The target is a DsrE/DsrF-like family protein from Pseudomonadota.

Target sequence: MRKTLAAATLGLAALTNTPAMAEEVPRLVTIVTSPDAQTQLMSMVLTMQSMQQGAEAYMLLCGPAGDLALKDAPAPATAPQKPKGMSPQGLMQKIMAAGGTVEVCAIYLPNKGIEASALLDGVGSAKPPAVAARLLADETRIMSF

Starting minibinder sequence: GRARSLRRRLYILRNFARAVRYLRKQAEEDGEPEEFIEFLQDQADETEEEIEEVEAALDALEN

All structures and binding effects here are model predictions, and experiments might show otherwise.

Should the binder mutation Glu32His be considered a downgrade from the starting design, our first template? Yes, a large predicted downgrade. In the binder's loop, Glu32 forms a salt bridge with target Lys94. Histidine lacks the negative charge, which may be why this design cannot be placed reliably on the target. Glu32 stays.

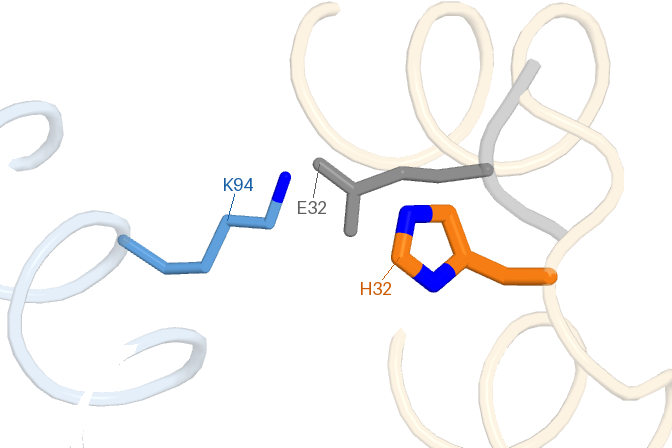
Glu32His beside target Lys94, with the old side chain gray, the new one orange and the target blue. Each close-up shows one of several predicted models, with close polar atoms joined by dashes; only those that persist from model to model count as bonds in the text.

What do Gly1Ser, Gln43Phe and Glu46Met do to affinity? They lower it in the prediction and are dropped. Gly1 has no stable contact, but Gln43 and Glu46, on the binder's second helix, both lie against target Gln52, with Glu46 adding a backbone hydrogen bond. Two hydrophobic replacements may suit that polar spot poorly, though no dependable bound structure shows this.

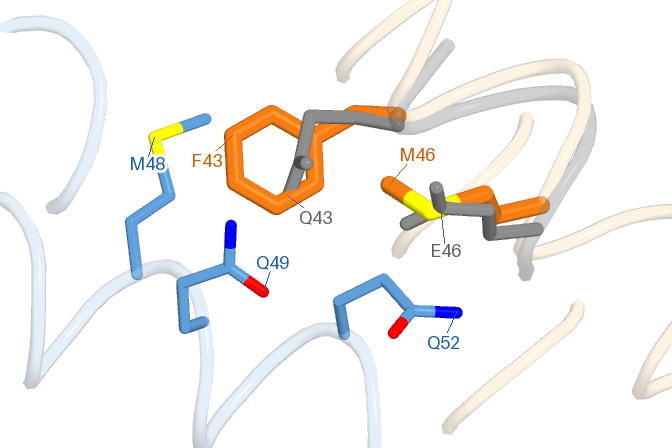
Gln43Phe and Glu46Met with target Met48, Gln49 and Gln52.

Do Arg2Glu, Ala19Met and Phe39Trp make the binder less effective? Yes, it is modelled as less effective, so the template stands. Binder Arg2 only grazes the target, while Ala19 rests on target Ala98, and Phe39 on target Lys84 and Met86. Larger side chains may crowd those two sites, but the new contacts are uncertain.

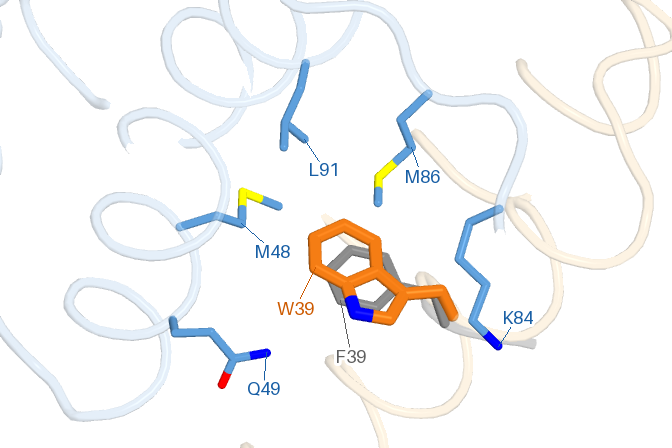
Phe39Trp with target Met48, Lys84, Met86 and Leu91.

Is the Arg9Asn design predicted to bind more strongly? No, it appears to bind more weakly, and Arg9 is kept. From the binder's first helix, this arginine lies against target Val25 and hydrogen-bonds to the backbone of target Gln53. Asparagine is probably too short to do both, and the design finds no convincing placement.

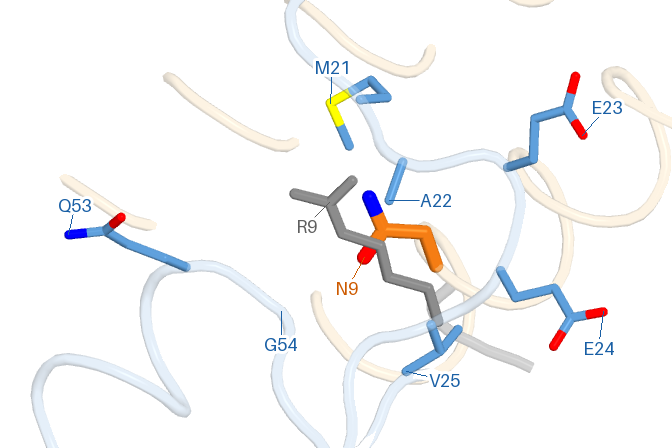
Arg9Asn with target Val25, Gln53 and Gly54.

Is the design with Ser5Ala, Phe36Val and Val54Thr a downgrade? No, it is a large predicted upgrade and becomes the template. Binder position 5 loosens its contact with target Glu24, and position 54 has no lasting contact before or after. On the second helix, Phe36 presses on target Met86 and Lys94, whereas valine only skims them and binder Leu40 now reaches that lysine. Binder Arg8 loses its salt bridge to target Glu24 but escapes the positive charge of target Arg27. Less bulk at 36 may let the helix settle better, though that mutation is not tested alone.

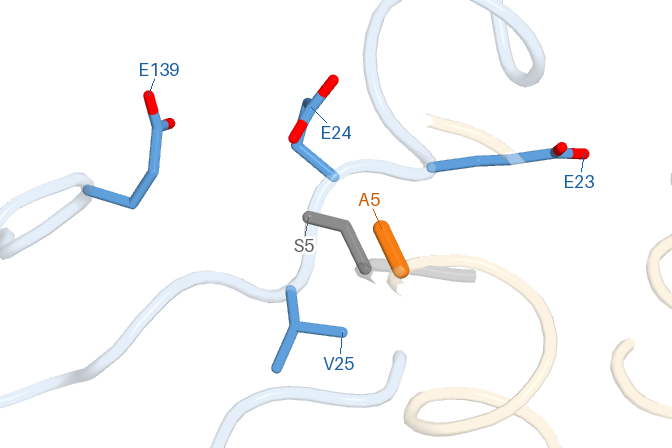
Ser5Ala with target Glu23, Glu24 and Val25.

What does Glu35Gly do to affinity? It raises predicted affinity and is carried forward. Early in the second helix, glycine gives up most of the glutamate's contact with target Lys84, but its neighbours gain. Binder Pro33 meets target Gly85, while Val36 settles on target Met86 and forms a backbone-to-backbone hydrogen bond with target Lys84. A small, flexible residue seems to let the main chains approach.

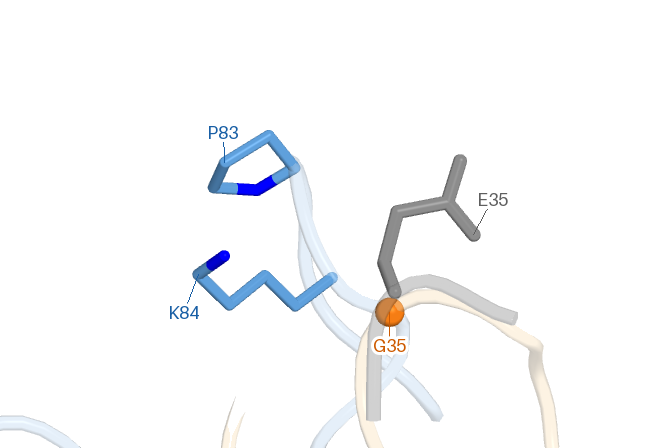
Glu35Gly with target Pro83 and Lys84.

Do Leu13Ile, Leu23Val and Glu32Pro render the binder less effective? Yes, far less in the prediction, and none is kept. On the first helix, Leu13 touches target Gly54, and Leu23 touches target Lys94 and Ala97. Beta-branched replacements favor helices less, and proline cannot make Glu32's salt bridge. With no trustworthy complex, any of these could be responsible.

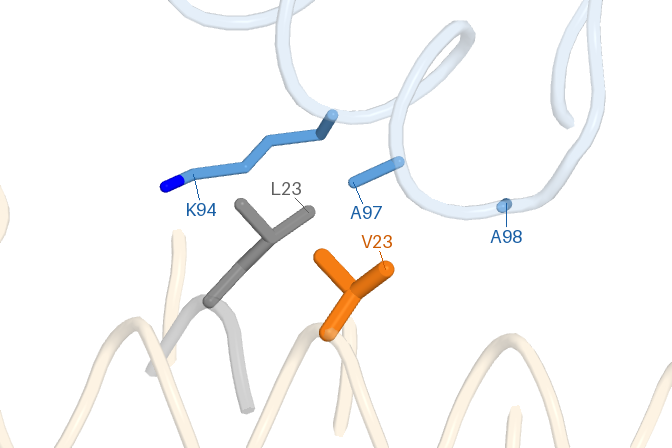
Leu23Val with target Lys94, Ala97 and Ala98.

Is the design with Gln43Ile and Thr47Ala predicted to bind more strongly? Yes, it appears to, and it becomes the template. Position 43 trades a hydrogen bond to target Gln49 for packing across target Met48, Gln49 and Gln52, and binder Phe39 gains target Leu91. A turn along the helix, position 47 only brushes target Gln52 either way. Both the broader packing and the smaller residue are possible causes.

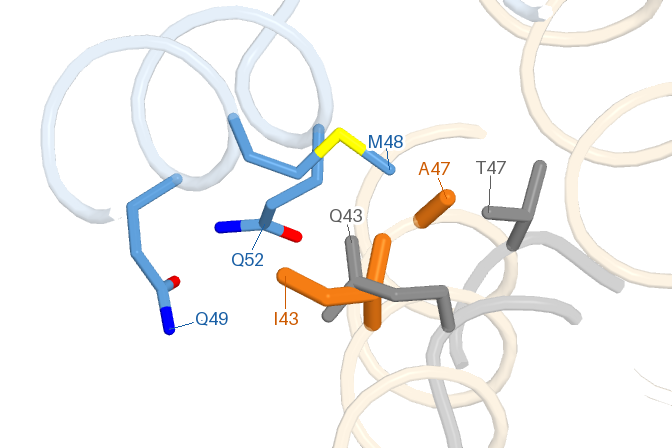
Gln43Ile and Thr47Ala with target Met48, Gln49 and Gln52.

Should Arg2Val count as a downgrade? No, it is computed to be a lateral move and is not adopted. Near the binder's N-terminus, arginine grazes target Pro19 and Met21, and valine grazes target Ala22 and Glu23. Such faint contacts probably contribute little.

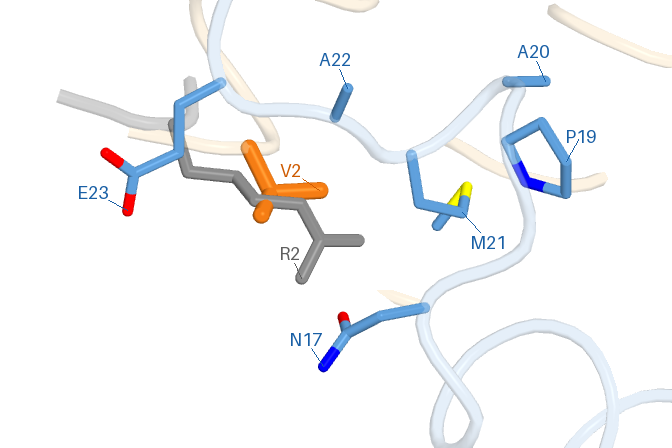
Arg2Val with target Pro19, Met21, Ala22 and Glu23.

How do Ala19Gln, Glu32Arg and Ala47Ile affect affinity? They lower it sharply in the model and are discarded. The binding geometry is unresolved, but arginine would put a positive charge by target Lys94 in place of a salt bridge. The other mutations add bulk opposite target Ala98 and Gln52, so all three are suspects.

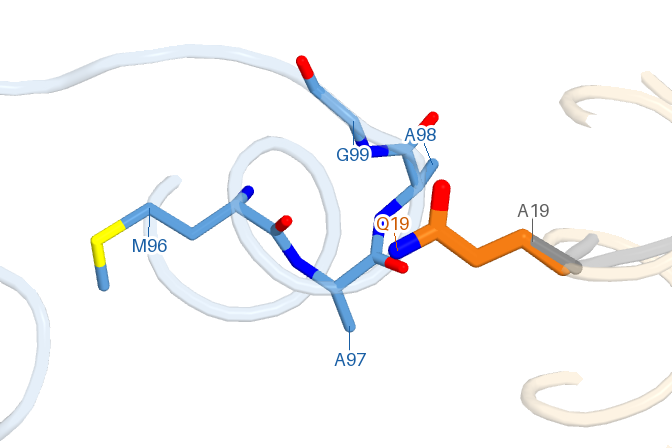
Ala19Gln, laid onto the template's pose, with target Met96, Ala97, Ala98 and Gly99.

Do Val36Asn, Ile43Met and Ala47Val make the binder less effective? Yes, it is expected to be less effective, and the template is unchanged. All three second-helix positions keep their contacts, and Asn36 even adds a hydrogen bond to the backbone of target Met86. However, binder Phe39 loses target Met48, and that hydrophobic contact may be worth more than the new bond.

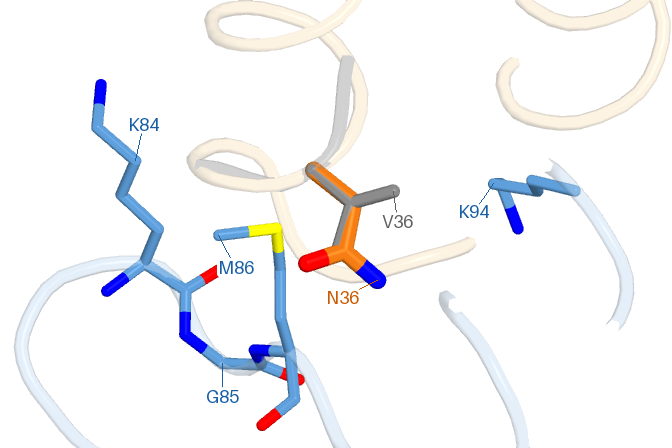
Val36Asn with target Lys84, Gly85, Met86 and Lys94.

Is the design with Phe16Trp, Phe39Leu and Ala57Gly predicted to bind more strongly? No, it appears far weaker and is set aside. In the template, Phe16 nestles among target Met48, Met51, Gln52 and Ala98, and Phe39 among target Met48, Lys84, Met86 and Leu91. Tryptophan may overfill one site and leucine underfill the other, while glycine could loosen the second helix outside the interface. No reliable structure separates these possibilities.

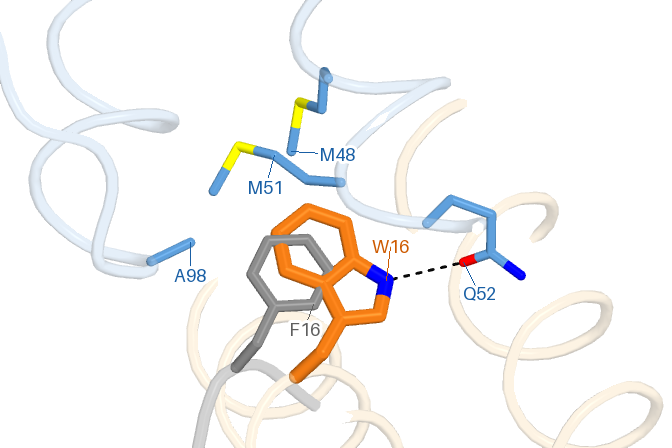
Phe16Trp with target Met48, Met51, Gln52 and Ala98.

Is Glu49Gln a step down from the template? No, it is essentially a sideways step in the prediction, and Glu49 remains. Neither side chain at this second-helix position holds a contact with the target, so the charge seems dispensable.

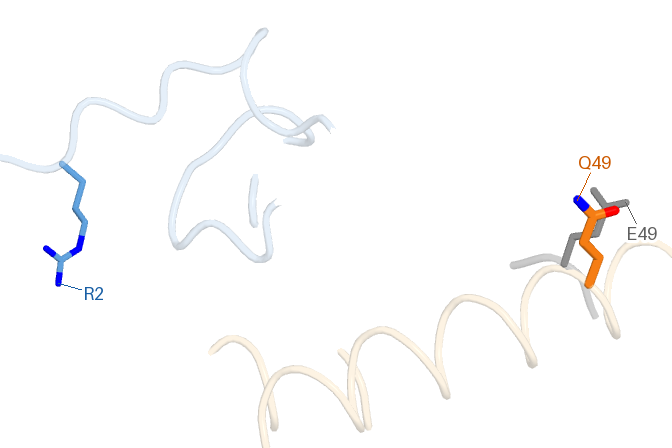
Glu49Gln with target Arg2.

What does Glu50Leu do to affinity? It leaves predicted affinity about the same and is not retained. Both residues lean on target Gln53 from the second helix, suggesting that this contact needs no charge.

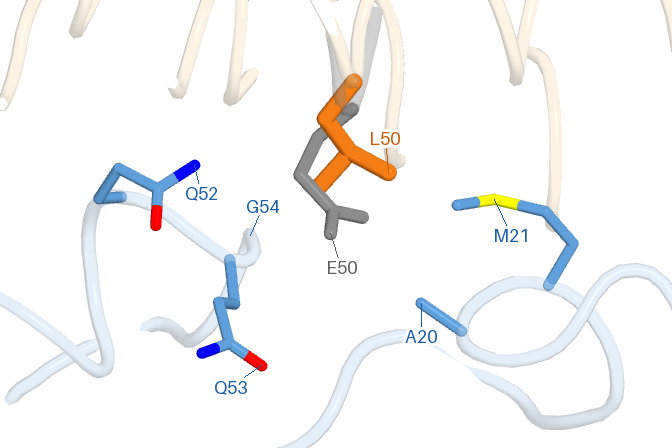
Glu50Leu with target Gln52, Gln53 and Gly54.

Does Ile43Glu render the binder less effective? No, it is modelled as about equally effective, and Ile43 stays. Glutamate loses target Met48 but hydrogen-bonds to target Gln49 and still meets Gln52. Binder Ala5 and Leu13 also pick up target Glu24 and Gln53, respectively. These gains may offset the lost hydrophobic contact.

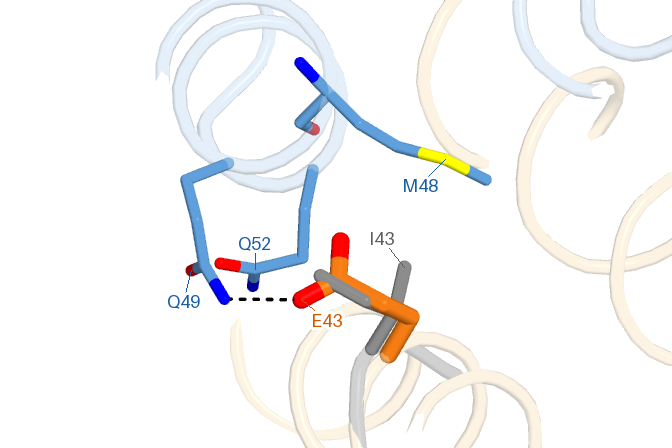
Ile43Glu with target Met48, Gln49 and Gln52.

Is the Ala5Ser design predicted to bind more strongly? No, it appears comparable, so the template keeps alanine. The restored serine hydrogen-bonds to target Glu24 without evident benefit. This suggests that the earlier gain involving Ser5Ala owes more to Phe36Val, Val54Thr or both.

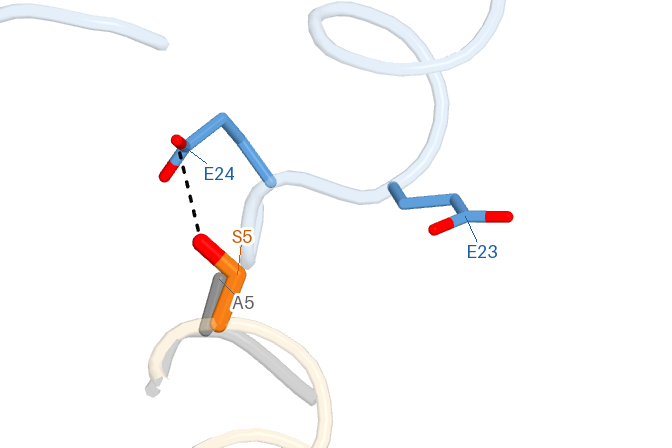
Ala5Ser with target Glu23 and Glu24.

Should Ala47Leu be considered a downgrade? Yes, a predicted downgrade, and Ala47 is kept. Leucine presses against target Gln52, which alanine hardly reaches, so lost contact does not explain the result. A preference for a small residue would fit the designs with threonine, isoleucine and valine here too, although those carry other differences.

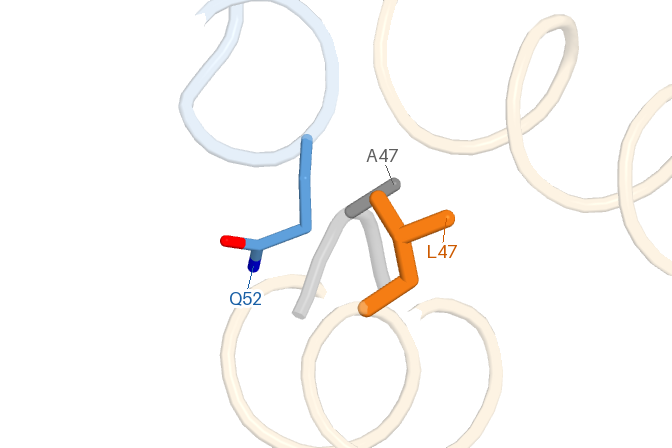
Ala47Leu with target Gln52.

Which design comes out best overall? It carries Ser5Ala, Glu35Gly, Phe36Val, Gln43Ile, Thr47Ala and Val54Thr, and is predicted to bind far better than the start.

Final sequence: GRARALRRRLYILRNFARAVRYLRKQAEEDGEPEGVIEFLQDIADEAEEEIEETEAALDALEN

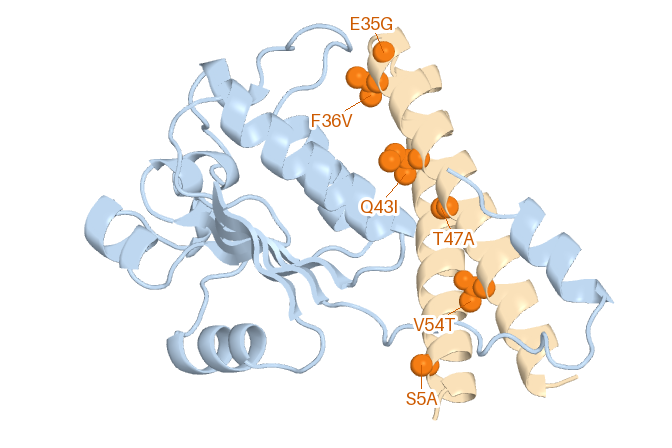
The final complex, with the target pale blue, the binder pale orange and side chains that differ from the start as orange spheres.

What does this target want from a binder? The predictions favor phenylalanines at binder positions 16 and 39 against the methionine-rich surface around target Met48, with Ala19 and Leu23 along the target helix bearing Ala97 and Ala98. These four are only changed alongside other mutations. Single mutations support Glu32, for its salt bridge to target Lys94, and the long Arg9, for reaching the backbone of target Gln53.

The predictions also favor small residues where the second helix approaches the target: glycine at 35, alanine at 47 and probably valine at 36. Position 43 accepts isoleucine or glutamate, and positions 2, 5, 49 and 50 tolerate the substitutions tried singly. They argue against removing the negative charge at 32, shortening Arg9 to asparagine or adding bulk at 47, and more tentatively against enlarging Ala19 or resizing either phenylalanine.